# Editing an antibody against a DUF1893 domain-containing protein

A lone tryptophan sits among the many charged side chains of this site on a DUF1893 domain-containing protein from Eubacteriales. The binder is an antibody Fv. Every structure here is a model, and every verdict on binding is computed from it rather than measured.

Target: MREDLLKKVAEKEALAILTDSLGNVIWESDKSPVAAMYGQYFEHQFSGVKAMVLYANQAGIAMGIMAGRIPIRECHGVRMSEGGLKMFREMGVAVTYAELIPLVKSSKDDTKVCPIEQFLYDHRDQGEQWEFLEERFKKN

Starting design: VH: QVQLVQSGAEVKKPGASVKVSCKASGYKFTYYPMHWVRQAPGQGLEWMGRILPDNGNTKYAPRLQDRVTMTRDTSTSTVYMELSSLRSEDTAVYYCARINDDGLAYWGQGTTVTVSS VL: DVVMTQSPLSLPVTLGQPASISCKSSQSVQLPNGENLLNWFQQRPGQSPRRLIYEASKRASGVPDRFSGSGSGTDFTLKISRVEAEDVGVYYCMQTFQAPWTFGQGTRLEIK

A model of the two together, with the target as the first chain:
Amino acid sequence: MREDLLKKVAEKEALAILTDSLGNVIWESDKSPVAAMYGQYFEHQFSGVKAMVLYANQAGIAMGIMAGRIPIRECHGVRMSEGGLKMFREMGVAVTYAELIPLVKSSKDDTKVCPIEQFLYDHRDQGEQWEFLEERFKKN
Amino acid sequence: QVQLVQSGAEVKKPGASVKVSCKASGYKFTYYPMHWVRQAPGQGLEWMGRILPDNGNTKYAPRLQDRVTMTRDTSTSTVYMELSSLRSEDTAVYYCARINDDGLAYWGQGTTVTVSS
Amino acid sequence: DVVMTQSPLSLPVTLGQPASISCKSSQSVQLPNGENLLNWFQQRPGQSPRRLIYEASKRASGVPDRFSGSGSGTDFTLKISRVEAEDVGVYYCMQTFQAPWTFGQGTRLEIK
Repeated sequence: MREDLLKKVAEKEALAILTDSLGNVIWESDKSPVAAMYGQYFEHQFSGVKAMVLYANQAGIAMGIMAGRIPIRECHGVRMSEGGLKMFREMGVAVTYAELIPLVKSSKDDTKVCPIEQFLYDHRDQGEQWEFLEERFKKN
Repeated sequence: QVQLVQSGAEVKKPGASVKVSCKASGYKFTYYPMHWVRQAPGQGLEWMGRILPDNGNTKYAPRLQDRVTMTRDTSTSTVYMELSSLRSEDTAVYYCARINDDGLAYWGQGTTVTVSS
Repeated sequence: DVVMTQSPLSLPVTLGQPASISCKSSQSVQLPNGENLLNWFQQRPGQSPRRLIYEASKRASGVPDRFSGSGSGTDFTLKISRVEAEDVGVYYCMQTFQAPWTFGQGTRLEIK
């Protein structure tokens, strides 16, 4: 685990960072990290990478679902939602977190639950969850 | 209607390998993990692992990790479980199953694998 | 591994009478939000397993309401309010809290 990257996401200099298994940064995002992760997955940008480590400011259900579709083996979150923890465990991802929270918060209004998180929390069927993410993030 | 149809019974010698297939229909195959569970004669159930057909991502039970391989063919909506270096204690009925959090679970009919010397 | 222990292992019941099966886990299978990642399966003679209960207490679709689940943390119970002939089989609890997923030894329900 790279503690400097965990600090970087804690301070919101990036919202999510992916490294290879050797700790080399291969991707980061300072906004909309789930949408950006989906875009990289859709474009097959992680083909050939066998194992990645995720560092996130907030790690929720959507990131856990993405960890089933891209080869994330570890997730280190500053905050992790309860649904995210369940999903990362189901995907076989090793996790750490500084704080466990009920639900991921909206980046636009930290008094509100993230709408994506709320939908995924309320709709537990994994196919429905994936369809929702596809429809939201897939360009026509 | 969701259906999981497995390949037929197998008889193998110790040290051989077996590959069991599970053909899925009636749902979006790549959207759900597929699990494998086995049951030795007169015994309980043992989870072997699962595969996500979208990208072939797998998680195996540690006891079987060195001998089990799960793969899929998205063009035929089929998952495969291969168990190598067979032993007599691997004699069991092998099930594929689609399990998710909304309470619905679907099981294949089971495939009997007999390992006899 | 989380060890799941069922009792009794054999359960003879008179038709129309209640039945109760205990399942205990070697560690909590409860998420911090109170969700219990505990399932109950029924396996009738010669058939594939069928899920009866998920999240400790929620009935799967199509399961009769005479089946109910309760408990939390490490202690769980499956109840059948009035046993019917079709209930003959083996009942398993299973945890999905952590890999490997593990089952109890099973409880054989028989009509006496």

HC and LC mark the binder's heavy and light chains, and residues without a chain label belong to the target. Numbering is sequential along each chain.

1. LC N33, in CDR-L1, rests against E82. Would N to V at LC position 33 give a better binder? Result: No, a worse binder is predicted. Valine only grazes P102 and Y121, so losing the fit against E82 may be the cost.

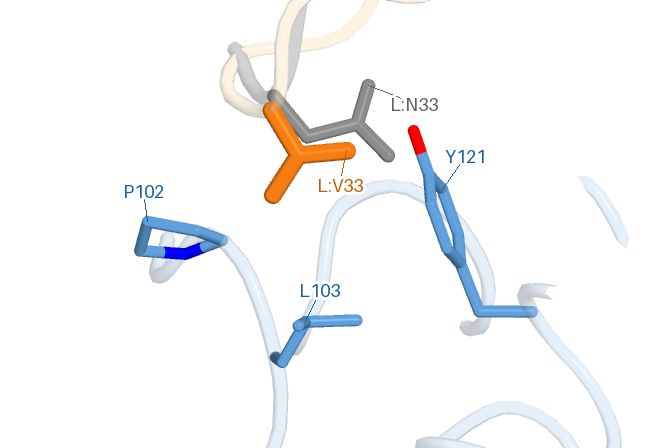
N to V at LC position 33, with the old binder overlaid on the new pose, the old side chain gray, the new one orange, and target P102, L103 and Y121 blue. Only one of the repeated predictions is pictured each time, with dashes for its possible hydrogen bonds; a bond that most other predictions lack is treated as absent in the text.

2. Threonine offers another replacement for the asparagine against E82. After N to T at LC position 33, does the binder attach better? Result: No, it is predicted to attach far less well. No reliable pose emerges, so contacts cannot explain the drop. Both threonine and valine branch near the backbone, which this loop may tolerate poorly.

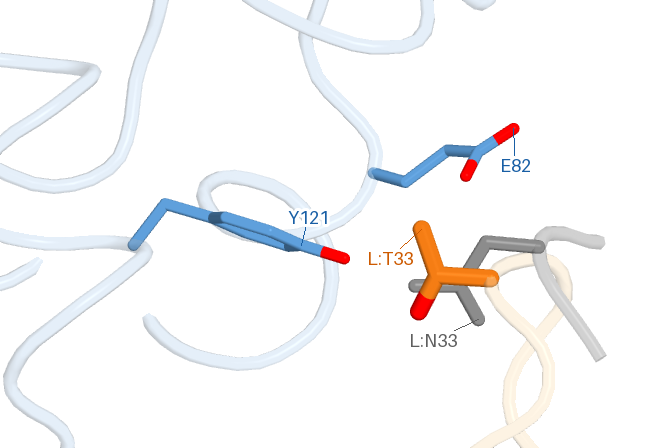
N to T at LC position 33, with target E82 and Y121.

3. HC Y32, in CDR-H1, hydrogen-bonds to D125 and lies along D125, Q126 and G127. What does Y to T at HC position 32 mean for target engagement? Result: Far weaker predicted engagement. This candidate's placement is uncertain, but threonine is probably too short to cover the same surface.

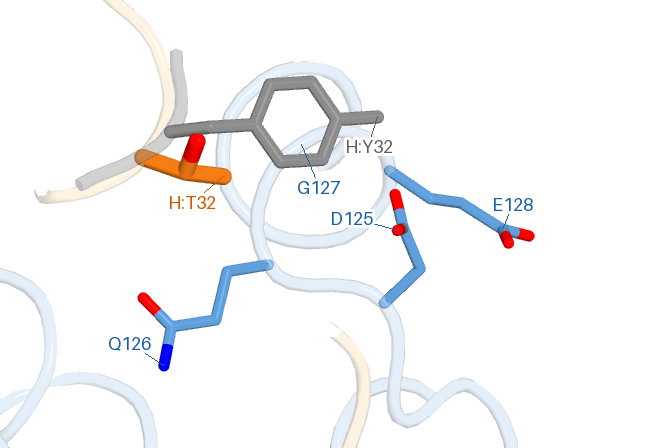
Y to T at HC position 32, with target D125 through E128.

4. HC N100, in CDR-H3, brushes D125 and Q126. Is binding worse or better with N to K at HC position 100? Result: Worse, in the prediction. Lysine forms a salt bridge with D125, but HC Y32 loses contact with Q126 and HC R50 loses its bond to the M91 backbone. The new charge pair may not repay that disturbance.

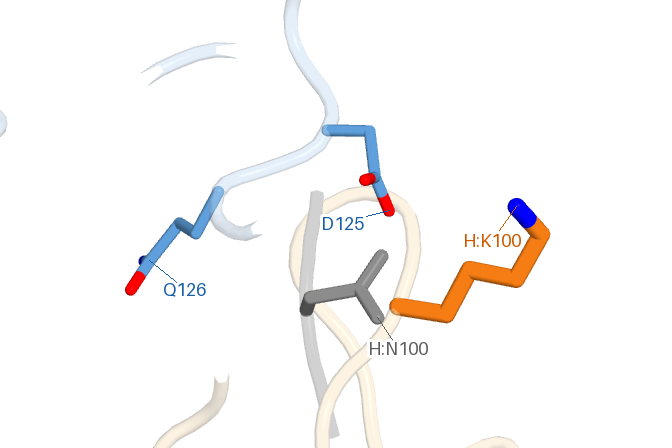
N to K at HC position 100, with target D125 and Q126.

5. HC P33, in CDR-H1, sits against Q126. Would P to L at HC position 33 give a better binder? Result: Yes, a better binder is predicted, and the edit is carried forward. Leucine touches both E90 and Q126, and its backbone hydrogen-bonds to Q126, plausibly through the amide hydrogen that proline lacks. HC N100 also gains bonds to Q126.

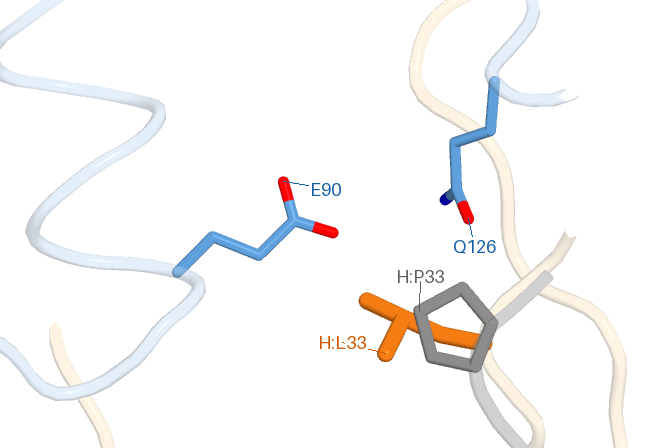
P to L at HC position 33, with target E90 and Q126.

6. HC D102, in CDR-H3, contacts R124 and the similarly acidic D125. After D to S at HC position 102, does the binder attach better? Result: No, it is expected to attach about as before, and the edit is not kept. Serine merely skims K86 and E90. Relief from charge repulsion may be offset by lost packing.

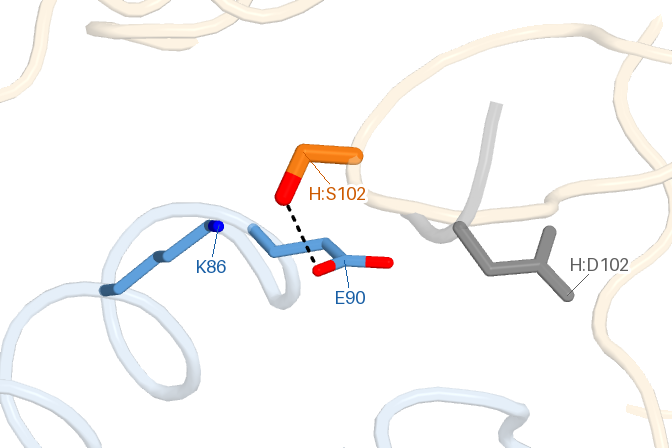
D to S at HC position 102, with target K86 and E90 and the old binder overlaid on the new pose.

7. In the best design so far, HC N100 hydrogen-bonds to D125 and Q126. How does N to R at HC position 100 affect engagement? Result: Weaker predicted engagement. Arginine makes only faint contact with D125, and HC D101 loses salt bridges to K86 and R124. As with lysine, a long positive side chain seems to unsettle its surroundings.

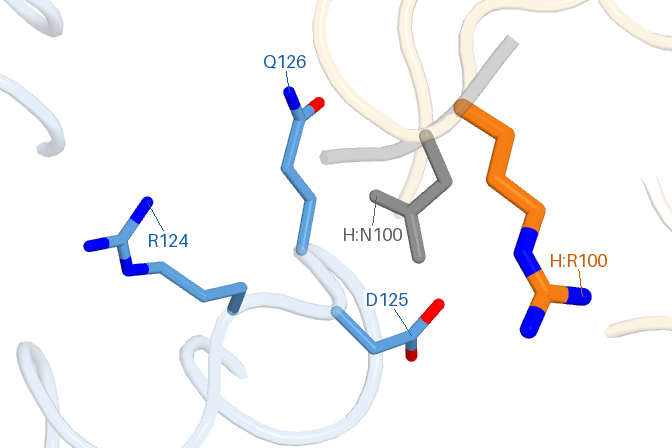
N to R at HC position 100, with target R124, D125 and Q126.

8. HC T30, in CDR-H1, just reaches R69. Is binding worse or better with T to Y at HC position 30? Result: Worse, as modelled. Tyrosine makes the same marginal contact, while HC N100 loses its hold on D125. The added bulk appears to earn nothing, though local contacts leave the decline unexplained.

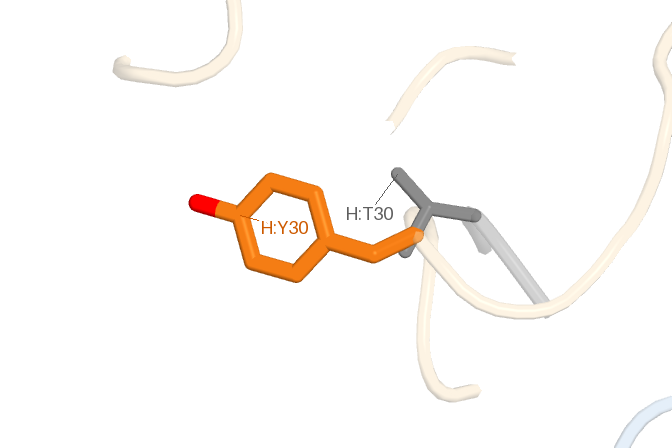
T to Y at HC position 30, with no target residue near enough to draw.

9. LC F97, in CDR-L3, leans on R89. Would F to D at LC position 97 give a better binder? Result: No, an equivalent binder is predicted, so phenylalanine stays. Aspartate forms a salt bridge with R89, suggesting that this arginine accepts an opposite charge about as readily as an aromatic ring.

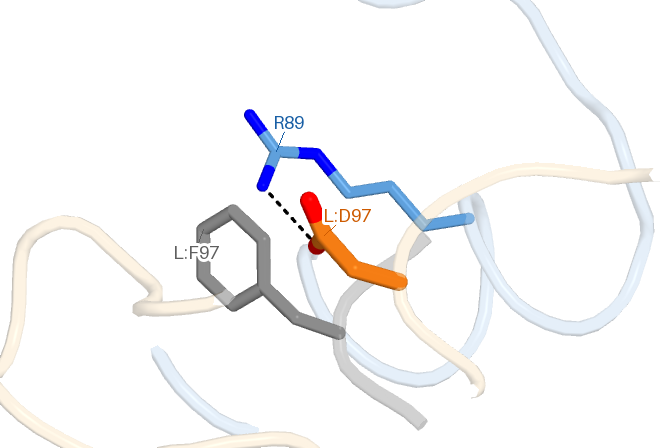
F to D at LC position 97, with target R89.

10. HC Y32 still covers D125 through G127, now bonding to the G127 backbone as well as D125. After Y to R at HC position 32, does the binder attach better? Result: No, it is predicted to attach far less well. Arginine pairs with D125 and touches G127 but gives up Q126. A salt bridge apparently cannot replace the ring's broad fit.

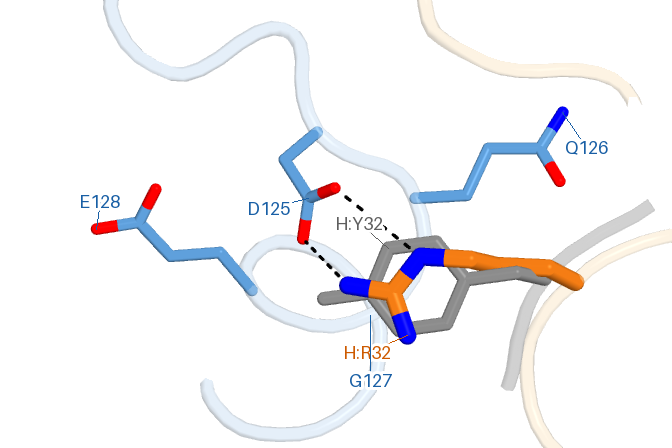
Y to R at HC position 32, with target D125 through E128.

11. HC Y31, in CDR-H1, lies against G127, W130 and E131 and hydrogen-bonds to E134. What does Y to M at HC position 31 mean for engagement? Result: Weaker predicted engagement. Methionine keeps the packing along this helix but has no hydroxyl to offer E134, a likely part of the loss.

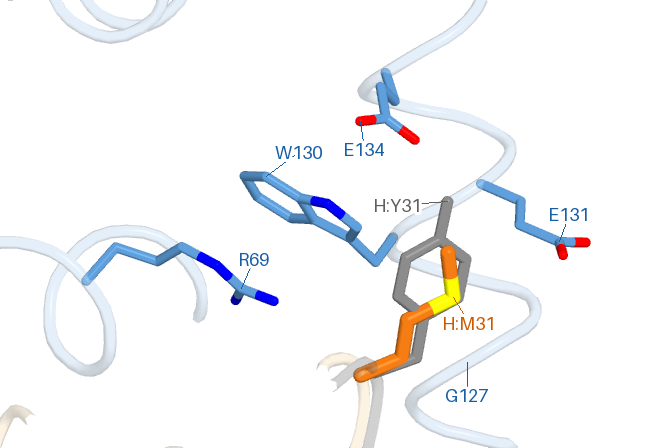
Y to M at HC position 31, with target R69, G127, W130, E131 and E134.

12. LC P32, in CDR-L1, nestles against E82 and L100. Is binding worse or better with P to V at LC position 32? Result: Worse, in the prediction. Valine keeps both partners, but LC E35 loses its salt bridge to K86. Proline's rigidity may help hold the loop in shape.

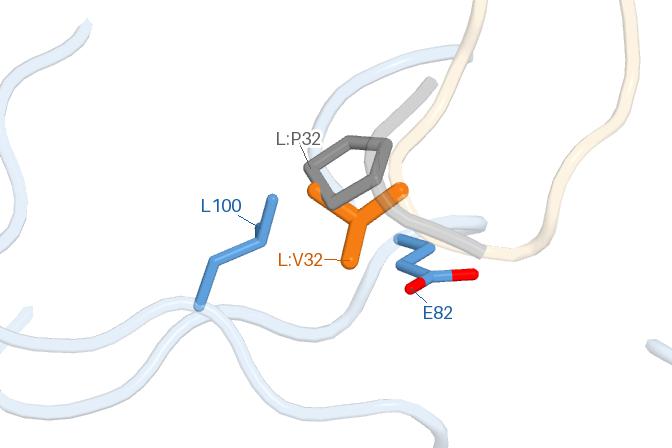
P to V at LC position 32, with target E82 and L100.

13. HC Y32 bonds to D125 and the G127 backbone, where a target loop enters a helix. Would Y to D at HC position 32 give a better binder? Result: No, a far worse binder is predicted. Aspartate touches Q126 but puts negative charge beside D125, and HC L33 loses its bond to Q126. Repulsion may contribute, although the missing ring is what all three replacements share.

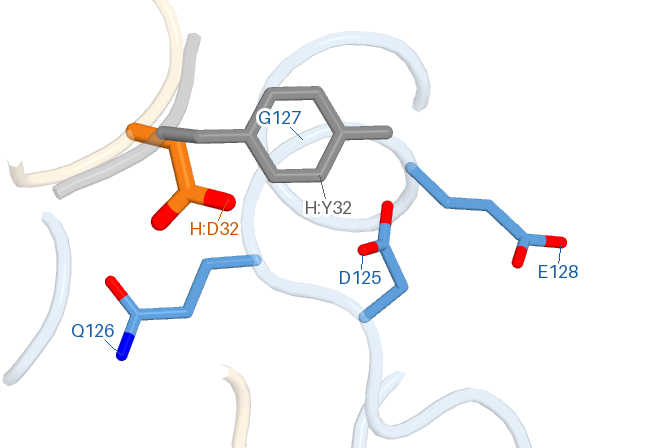
Y to D at HC position 32, with target D125 through E128.

14. HC I99, in CDR-H3, has only glancing contact with Q126. After I to Q at HC position 99, does the binder attach better? Result: Yes, it is predicted to attach better, and the edit is carried forward. Glutamine hydrogen-bonds to E90 and fits against Q126, while HC N100 trades its D125 contacts for a backbone-to-backbone bond with Q126. An amide probably suits these polar neighbours better than a hydrocarbon does.

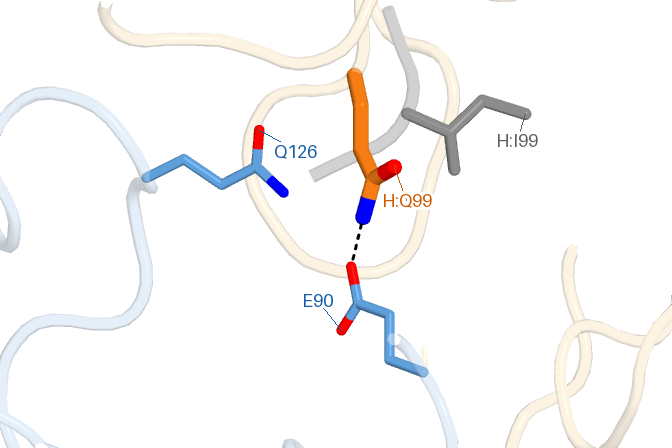
I to Q at HC position 99, with target E90 and Q126.

15. LC A99, in CDR-L3, has no consistent target partner. How does A to Y at LC position 99 affect engagement? Result: Stronger predicted engagement, making this candidate the best design so far. Tyrosine lies against E90 and hydrogen-bonds to its backbone, while HC R50 gains a bond to the M91 backbone. The larger side chain seems to span a gap that alanine leaves open.

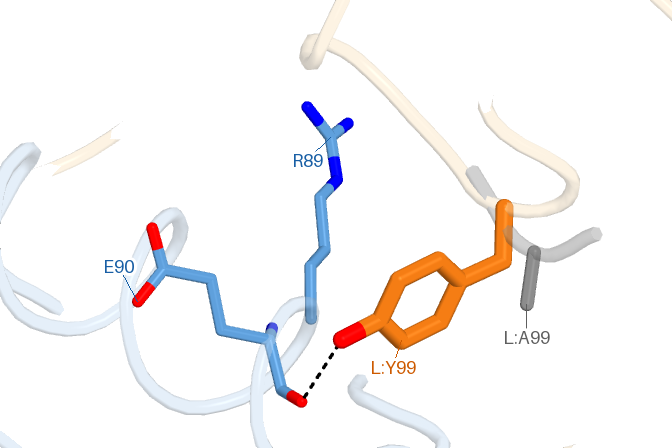
A to Y at LC position 99, with target R89 and E90.

16. LC L31, in CDR-L1, rests on K86. Is binding worse or better with L to Y at LC position 31? Result: Neither; predicted binding is about unchanged, so leucine stays. Tyrosine keeps K86, adds L85 and hydrogen-bonds to R89. The contacts do not explain why these additions bring no gain.

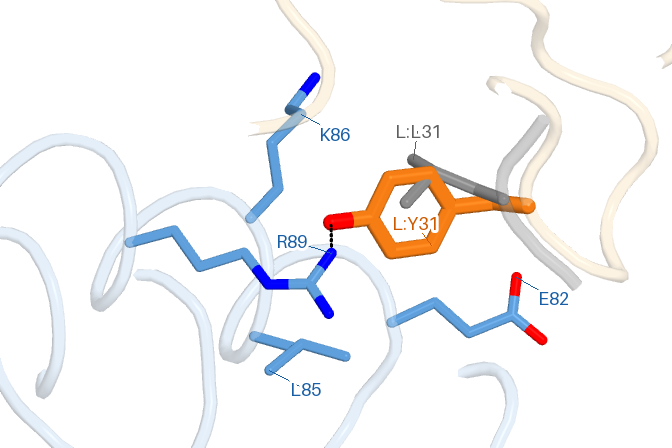
L to Y at LC position 31, with target E82, L85, K86 and R89.

The best design overall combines P to L at HC position 33, I to Q at HC position 99 and A to Y at LC position 99. It is predicted to bind far better than the start, with a confidently modelled interface.

Final design: VH: QVQLVQSGAEVKKPGASVKVSCKASGYKFTYYLMHWVRQAPGQGLEWMGRILPDNGNTKYAPRLQDRVTMTRDTSTSTVYMELSSLRSEDTAVYYCARQNDDGLAYWGQGTTVTVSS VL: DVVMTQSPLSLPVTLGQPASISCKSSQSVQLPNGENLLNWFQQRPGQSPRRLIYEASKRASGVPDRFSGSGSGTDFTLKISRVEAEDVGVYYCMQTFQYPWTFGQGTRLEIK

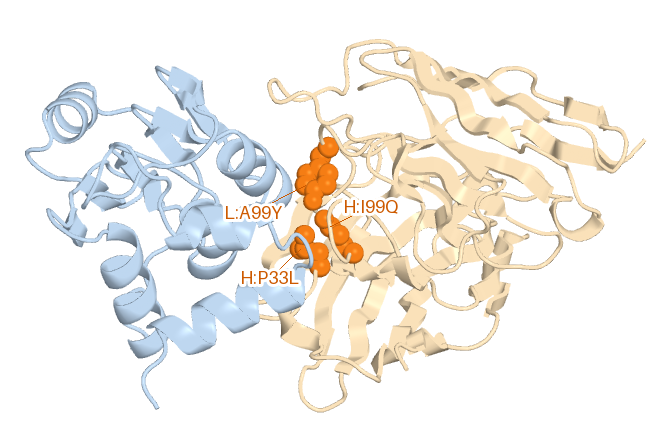
The whole final complex, with the target pale blue, the binder pale orange and side chains that differ from the start as orange spheres.

Against this target, the predictions favor tyrosines at HC positions 31 and 32, the first lying on W130 and bonding to E134, the second covering D125 through G127. Around Q126 and E90, they favor leucine with its available backbone amide at HC 33, neutral amide side chains at HC 99 and 100, and tyrosine's reach at LC 99. Near E82, they prefer LC P32 and LC N33. CDR-H2 supplies polar contacts to G68, R69 and M91, though no edit tests them.

The models allow some latitude at HC 102, LC 31 and LC 97. They argue against removing either CDR-H1 ring, and against long positive side chains at HC 100, a bulky ring at HC 30, valine at LC 32, or branching near the backbone at LC 33. A new salt bridge or extra contact is not enough by itself: predicted binding also appears to depend on the fit given up to make it.